The target is the peptide synthase of Legionella quinlivanii, possibly a single domain of it: MNTQQFNTLIADEEIPDGLIDSLQKCWLELFNSTSIDLNESFFHLGADSITVLKLLFRIQQQFGIRLVFRDIFENPTINLQAHLIKCKTHELS

The starting nanobody, numbered sequentially and not by an antibody scheme, is: QVQLVESGGGLVQAGGSLRLSCAVSGRISSDAVFGWFRQAPGKEREFVAGIFRSDGYTYVADSAKGRFTISRDNAKNSVYLQMDSLKPEDTALYYCAALQLSIHLDLPFEELFQYWGQGTQVTVSS

The two are predicted to dock like this:
Amino acid sequence: MNTQQFNTLIADEEIPDGLIDSLQKCWLELFNSTSIDLNESFFHLGADSITVLKLLFRIQQQFGIRLVFRDIFENPTINLQAHLIKCKTHELS
Amino acid sequence: QVQLVESGGGLVQAGGSLRLSCAVSGRISSDAVFGWFRQAPGKEREFVAGIFRSDGYTYVADSAKGRFTISRDNAKNSVYLQMDSLKPEDTALYYCAALQLSIHLDLPFEELFQYWGQGTQVTVSS
């Protein structure tokens, strides 16, 4: 598989509204909040390691995707995590 | 330093129920996560359910969703797994496990569990 094939998957990357909405719901519940900007940092909202672990559980439960701590540290926003989840879902298909 | 002792296993007919208990002793941080895992003969050990000691947040694996409920009693330092609508494929040795948070950036969450009980056998007859 070459870079062009991966770029094609990412270029078709309008994230389905359902994915972002579902992921945002996870974040809203974790922070007990009514609104979170899609580019806000998970860690700027006051997350600690327990919060990260809960997010990993929720992502596994909601999307069937097993992420690790590094994935959250490297992808700290809803938009970045939605992209990562979409990419990993395609790899499983 | 943390010890886990499971109980409540046994033989049950398909469709039946069992409640597993896990007595937890030793120093346990408020950050601890408790889990139930199971291992059937010839299979890899798999995660079943987990619960956060601090606030009771729970996660249940897809294979057990809607049938199994994890709970805890912090005053008794105990963790429970209520298993309903049991099937023969639920037959396994069930382990209680605990994670006291230690960050490993590249390990899946199941591999973070450090403390393990000896297991309690659940056998579901058809």

All structures and changes in binding described here are a computer model's predictions, not measurements.

The first design changes binder aspartate 55 to glutamate, aspartate 106 to tyrosine and leucine 107 to phenylalanine, and it ranks lower than the starting nanobody. Originally, Asp55 forms a salt bridge with target Lys54, Asp106 forms one with target Arg70, and Leu107 only grazes target Val68. The variant has no reliable pose. Losing the charge opposite Arg70 is a plausible cause, though the replacements cannot be separated.

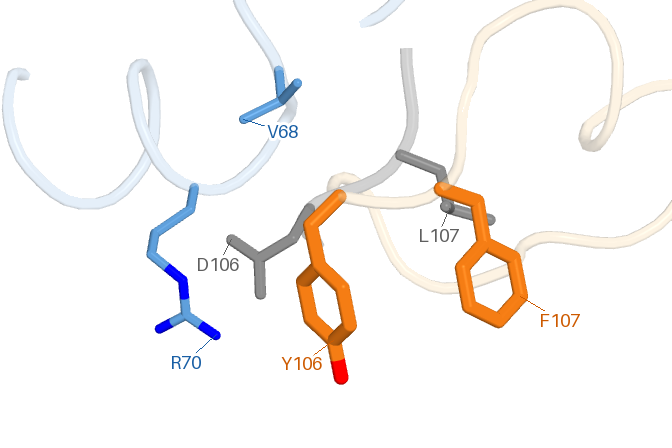
Aspartate 106 to tyrosine and leucine 107 to phenylalanine are overlaid on the earlier pose near Val68 and Arg70, with old side chains gray, new ones orange and target residues blue. In every panel, a dashed line is a polar contact in that particular model; some don't hold up in repeat predictions, and the text doesn't count them.

Changing tyrosine 59 to arginine in CDR2 is predicted to destabilize the complex greatly. The tyrosine rests against target Phe57 and Gln61, whereas the arginine variant cannot be placed with confidence. A long, positive side chain may be unwelcome so close to target Arg58.

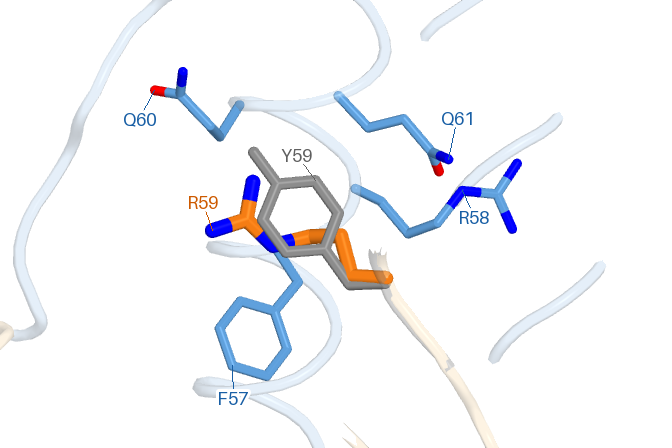
Tyrosine 59 to arginine is overlaid on the earlier pose beside target Phe57, Arg58, Gln60 and Gln61.

With isoleucine 103 to glycine and phenylalanine 109 to glycine, the design is far inferior by the score. In the current lead, still the starting sequence, Ile103 touches target Ser49 and Phe69, and Phe109 lies against target Phe57. Glycine offers no side chain for packing and can loosen CDR3, which may be why no dependable pose emerges.

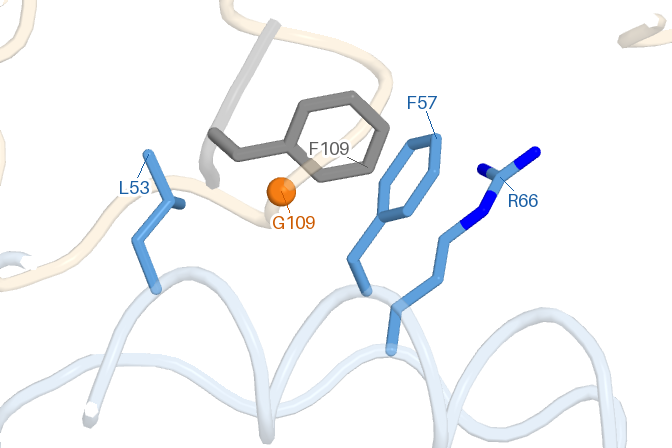
Phenylalanine 109 to glycine is shown with target Leu53, Phe57 and Arg66.

A design combining valine 33 to leucine, phenylalanine 52 to proline and tyrosine 57 to leucine ranks much lower. Binder Phe52 spans Ile50, Leu53, Lys54 and Phe57 on a target helix, while Tyr57 leans on Lys54 and Val33 brushes Leu53 and Phe57. The new binding mode is uncertain. Proline could hardly cover the same surface and restricts the backbone, although the other replacements may contribute.

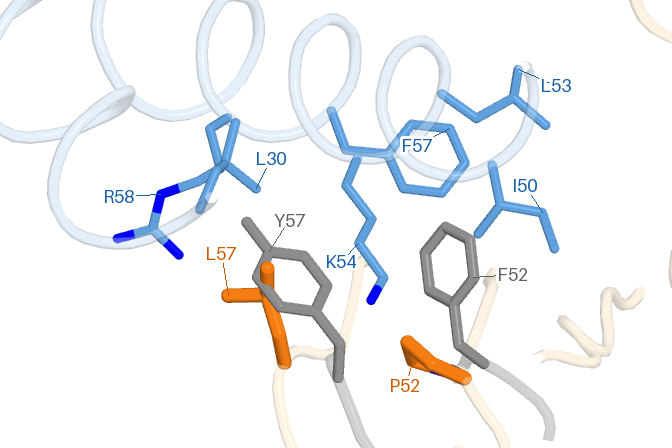
Phenylalanine 52 to proline and tyrosine 57 to leucine are shown with target Ile50, Leu53, Lys54 and Phe57.

Phenylalanine 52 to leucine, tyrosine 59 to alanine and leucine 99 to lysine together bring a large predicted destabilization. CDR2 loses aromatic rings that touched target Phe57, and a charge arrives where Leu99 met the hydrophobic target Leu53. Burying a lysine is usually costly, but without a trustworthy pose the cause stays open.

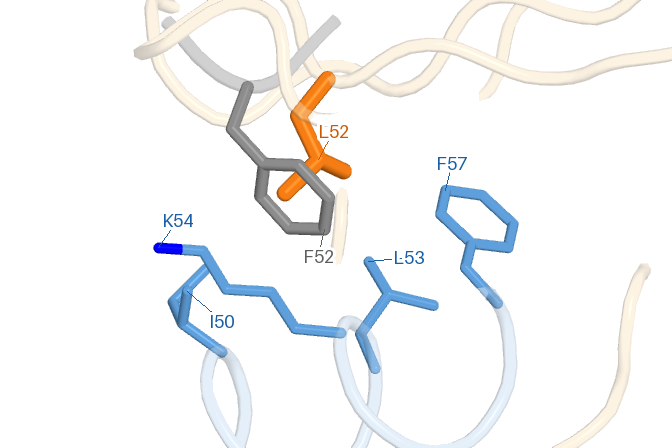
Phenylalanine 52 to leucine is shown with target Ile50, Leu53, Lys54 and Phe57.

Tyrosine 57 to phenylalanine, made alone, leaves the ranking about the same. The new ring keeps the contact with target Lys54 and also reaches target Phe57 and Arg58. The hydroxyl seems dispensable here, yet the wider contact earns no clear benefit, and the tyrosine stays.

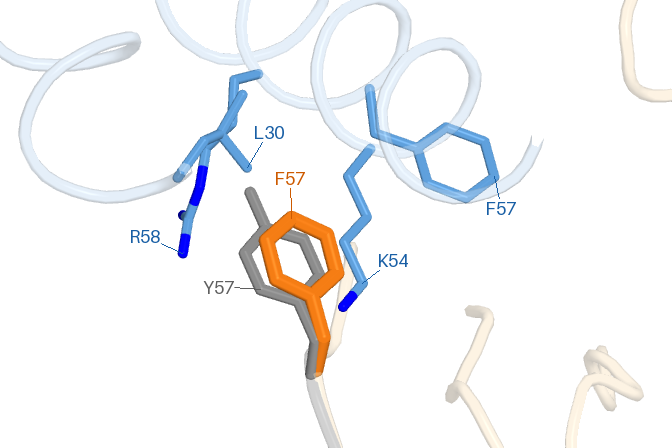
Tyrosine 57 to phenylalanine is shown with target Leu30, Lys54, Phe57 and Arg58.

The design with isoleucine 103 to leucine is level with the current lead by the score. Leucine still meets target Phe69 but trades Ser49 for Phe73, and elsewhere binder Tyr57 gains a hydrogen bond to target Arg58. Either hydrophobic isomer apparently serves, and the lead is unchanged.

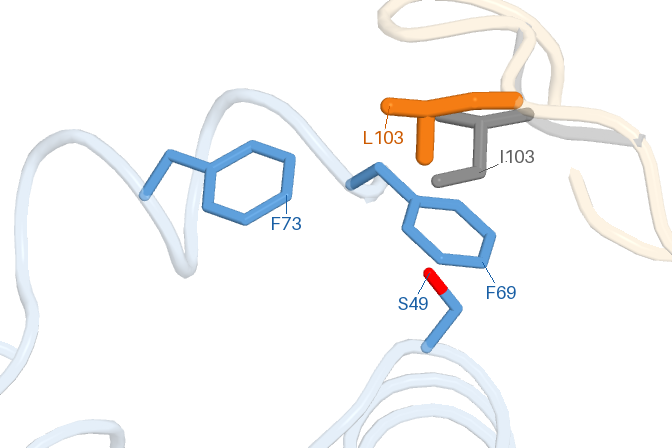
Isoleucine 103 to leucine is shown with target Ser49, Phe69 and Phe73.

Pairing tyrosine 59 to serine with isoleucine 103 to leucine gives a design that ranks higher, and it becomes the current lead. Leu103 again sits against target Phe69 and Phe73. Ser59 keeps contact with target Phe57 but gives up the tyrosine's packing against Gln61. Since Leu103 alone made little difference, the gain probably comes from the serine or the pairing. A small polar residue may fit this spot more easily than a ring.

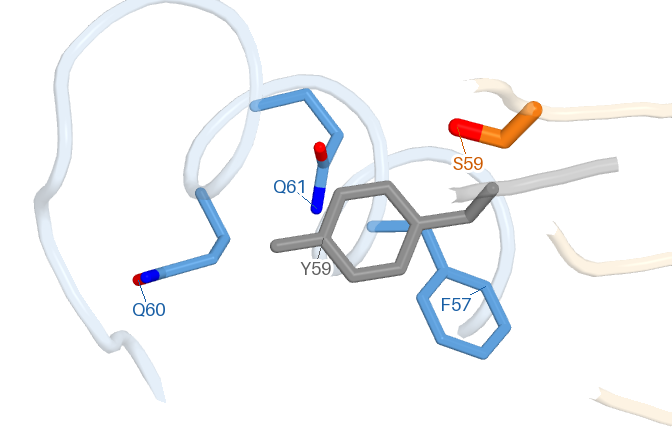
Tyrosine 59 to serine is shown with target Phe57, Gln60 and Gln61.

Tyrosine 57 to leucine, leucine 105 to alanine and proline 108 to alanine make the design markedly inferior by the score. In the current lead, Tyr57 touches target Leu30 and Lys54 and hydrogen-bonds to Arg58, and Pro108 rests on target Arg66. Leu105 lies against target Arg70 and Phe73 while its backbone hydrogen-bonds to that of Phe69 and Arg70. Alanine could keep those bonds in principle, so lost packing or loop rigidity may explain why the pose becomes unreliable.

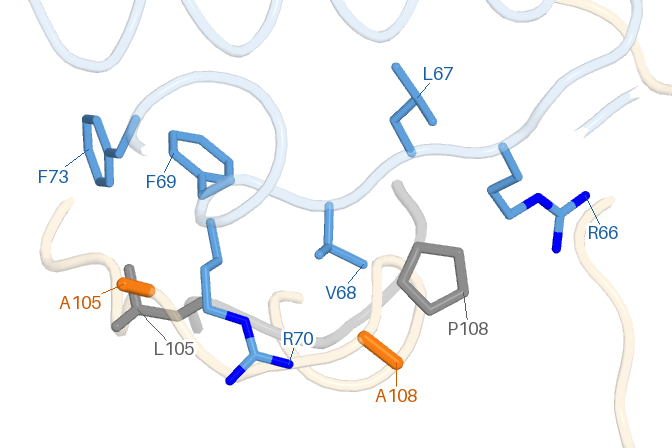
Leucine 105 to alanine and proline 108 to alanine are shown along target residues Arg66 to Arg70 and Phe73.

After glutamine 114 to asparagine, predicted stability is essentially unchanged. Neither side chain makes a lasting contact with the target, so shortening this CDR3 amide has little to disturb. The replacement is not kept.

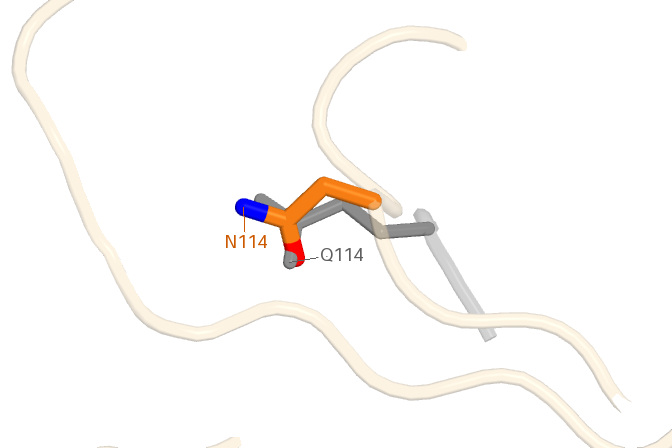
Glutamine 114 to asparagine is shown, with no target residue close enough to draw.

Leucine 107 to glutamate, phenylalanine 109 to leucine and glutamate 110 to phenylalanine are jointly predicted to stabilize the complex, and all pass into the current lead. Glu110 had only a marginal contact with target Arg66 by this stage, whereas Phe110 covers target Phe57, Gln60 and Arg66. Leu109 keeps its predecessor's contacts with Phe57 and Gln60 and adds target Leu56. Glu107, like the leucine, scarcely reaches target Val68. Nearby, binder Pro108 now meets Val68 and binder Leu112 meets target Phe69. Broader nonpolar packing is a likely explanation, but no single replacement can claim the gain.

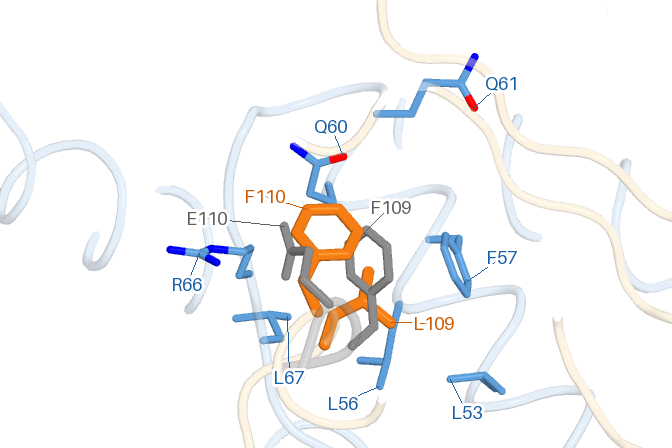
Phenylalanine 109 to leucine and glutamate 110 to phenylalanine are shown with target Leu56, Phe57, Gln60 and Arg66.

The ranking falls steeply with tyrosine 57 to arginine and leucine 105 to histidine. Tyr57 had been lying against target Leu30, Lys54 and Arg58, where another positive charge could be repelled. Histidine also puts a polar ring where Leu105 met target Arg70 and Phe73. Either could account for the absence of a credible pose.

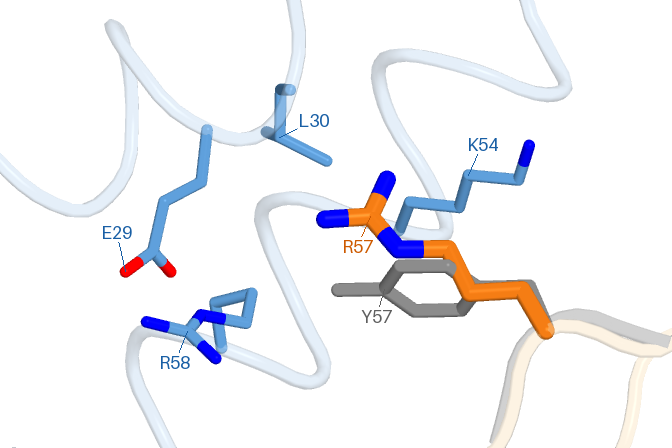
Tyrosine 57 to arginine is overlaid on the earlier pose near target Glu29, Leu30, Lys54 and Arg58.

A design with serine 59 to tyrosine, aspartate 106 to glycine and leucine 109 to phenylalanine ranks far below the current lead, and its placement is unresolved. It gives up the hydrogen bond that Ser59 now makes to target Gln61 and the salt bridge from Asp106 to target Arg70. Phenylalanine was tolerated at 109 earlier, but it might now crowd binder Phe110 where Leu109 fitted against target Leu56, Phe57 and Gln60.

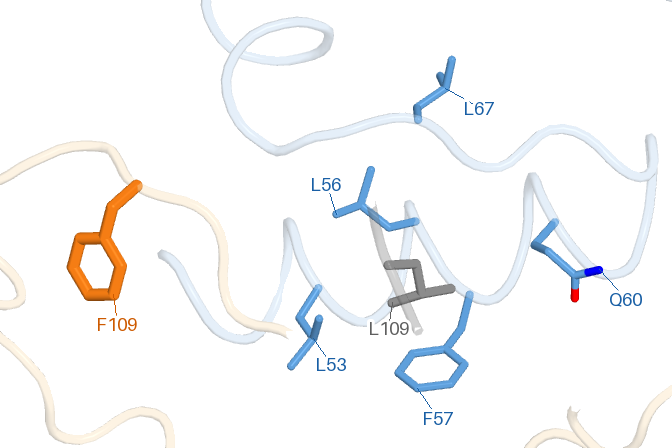
Leucine 109 to phenylalanine is overlaid on the earlier pose near target Leu56, Phe57 and Gln60.

Changing both phenylalanine 52 to arginine and tyrosine 57 to arginine is predicted to be strongly destabilizing. Both rings had touched target Lys54, with Phe52 also covering the hydrophobic Ile50, Leu53 and Phe57. No convincing pose remains, plausibly because the arginines bring positive charge to an oily surface bordered by target Lys54 and Arg58.

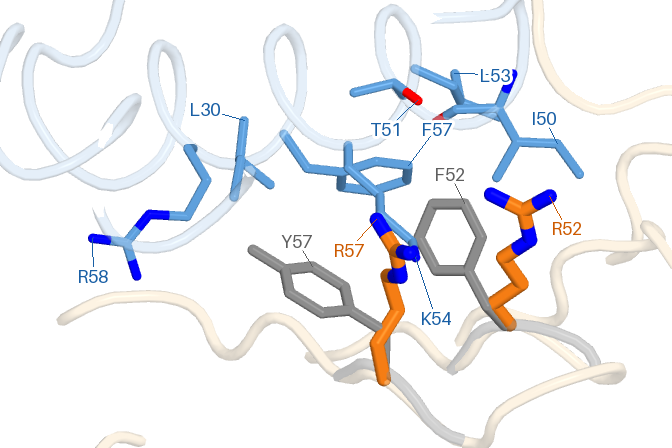
Phenylalanine 52 to arginine and tyrosine 57 to arginine are overlaid on the earlier pose near target Ile50, Leu53, Lys54, Phe57 and Arg58.

Phenylalanine 110 to aspartate, on its own, is greatly inferior by the score. Aspartate forms a salt bridge with target Arg66, and binder Leu109 picks up target Leu53, but the ring's packing against target Phe57, Gln60 and Arg66 is gone. This position appears to gain more from broad nonpolar contact than from an ion pair, whose value is reduced by competition from water.

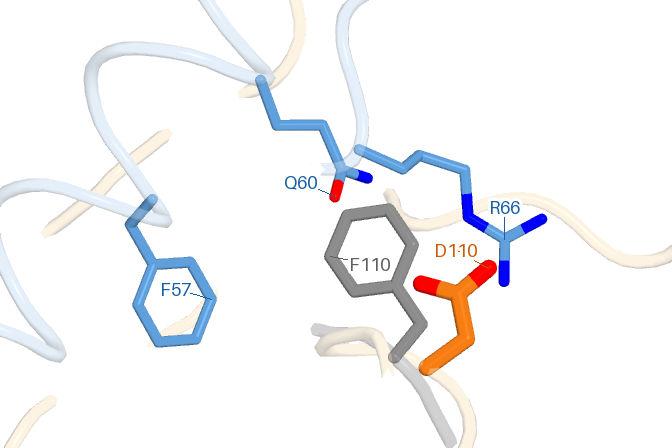
Phenylalanine 110 to aspartate is shown with target Phe57, Gln60 and Arg66.

With glutamate 111 to aspartate and leucine 112 to valine, the design ranks much lower and has no well-defined pose. Glu111 had no persistent target contact, while Leu112 touched target Phe69. Valine may fall short of that ring, or the CDR3 loop may change shape. The contacts alone hardly explain so large an effect.

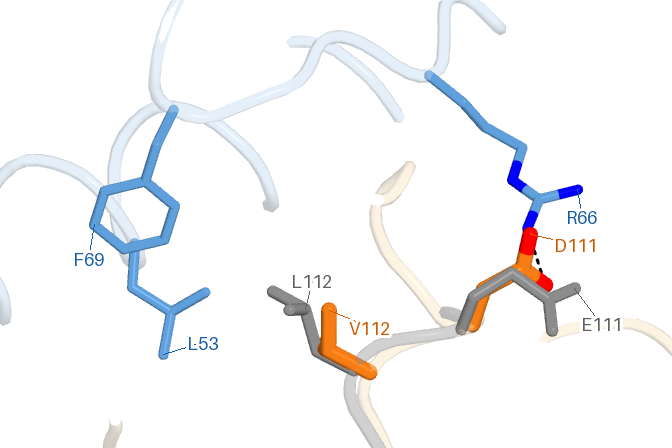
Leucine 112 to valine and glutamate 111 to aspartate are shown with target Leu53, Arg66 and Phe69.

Tyrosine 57 to phenylalanine, now made in the current lead, is superior by the score and is carried forward. The ring meets target Leu30, Lys54 and Arg58 just as the tyrosine did, and the backbone of neighboring binder Thr58 gains a hydrogen bond to target Arg58. Dropping the hydroxyl may let CDR2 settle differently. The same replacement was neutral in the starting nanobody, so its value seems to depend on the surrounding sequence.

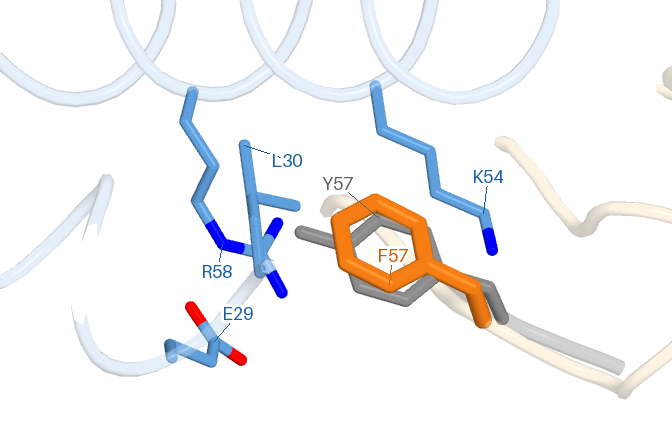
Tyrosine 57 to phenylalanine is shown with target Glu29, Leu30, Lys54 and Arg58.

A large predicted loss of stability follows valine 33 to threonine, aspartate 106 to glutamate and phenylalanine 110 to tyrosine. Val33 and Phe110 both touch target Phe57 in the current lead, and each replacement there introduces a hydroxyl that may be awkward to bury. Glutamate keeps the charge that pairs with target Arg70 but lengthens its reach. The pose is too uncertain to tell which matters.

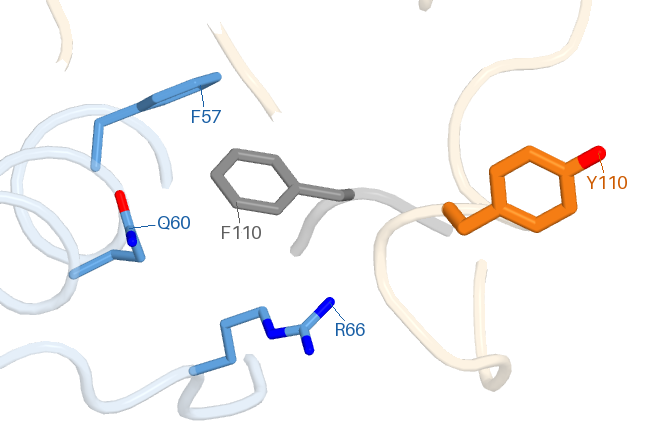
Phenylalanine 110 to tyrosine is overlaid on the earlier pose near target Phe57, Gln60 and Arg66.

Phenylalanine 52 to leucine, aspartate 55 to glutamate and leucine 105 to methionine produce a design that ranks far lower, with no secure pose. Leucine offers less surface to the target helix around Leu53, glutamate may misalign the salt bridge to target Lys54, and methionine is more flexible against target Arg70 and Phe73. Each preserves the broad chemistry, which suggests that shape matters at one or more of these sites.

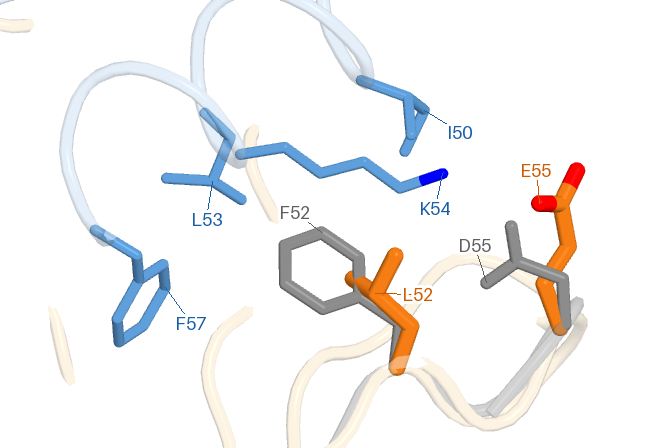
Phenylalanine 52 to leucine and aspartate 55 to glutamate are overlaid on the earlier pose near target Ile50, Leu53, Lys54 and Phe57.

The best design overall carries Phe57, Ser59, Leu103, Glu107, Leu109 and Phe110. It ranks far higher than the starting nanobody, and its interface is predicted with confidence. Its sequence is: QVQLVESGGGLVQAGGSLRLSCAVSGRISSDAVFGWFRQAPGKEREFVAGIFRSDGFTSVADSAKGRFTISRDNAKNSVYLQMDSLKPEDTALYYCAALQLSLHLDEPLFELFQYWGQGTQVTVSS

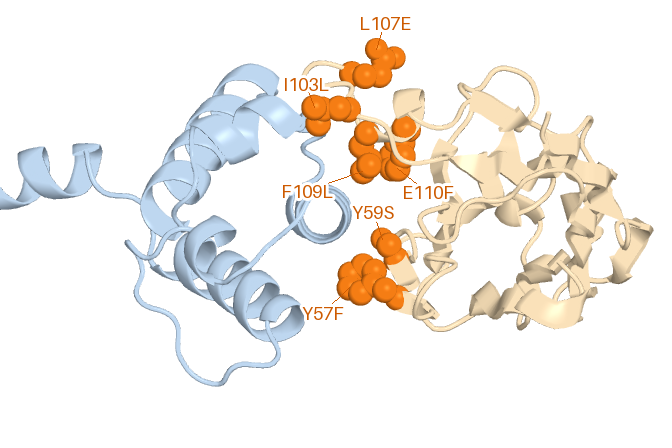
The whole final complex is shown with the target pale blue, the binder pale orange and side chains that differ from the start as orange spheres.

The predictions favor a binder that surrounds target Phe57 and the neighboring Ile50, Leu53 and Leu56 with nonpolar side chains, here Val33, Phe47, Phe52, Leu99, Leu101, Leu109, Phe110 and Phe113. At binder position 110, phenylalanine is strongly preferred to aspartate, even though the acid can pair with target Arg66. In CDR2, the model prefers phenylalanine at 57, against target Leu30, Lys54 and Arg58, and a small polar serine at 59, beside target Gln61. Around target Phe69 and Phe73, the favored designs keep Leu105, with its backbone hydrogen bonds, and Leu112, while 103 accepts leucine or isoleucine. They also keep Asp55 and Asp106 paired with target Lys54 and Arg70.

The predictions argue against adding positive charge to CDR2, trimming CDR3's packing residues to glycine or alanine, and exchanging broad packing for a salt bridge. Every design that alters binder Phe52, Asp55, Leu105 or Asp106 ranks lower, but each has other replacements too, so the individual importance of those residues remains an inference.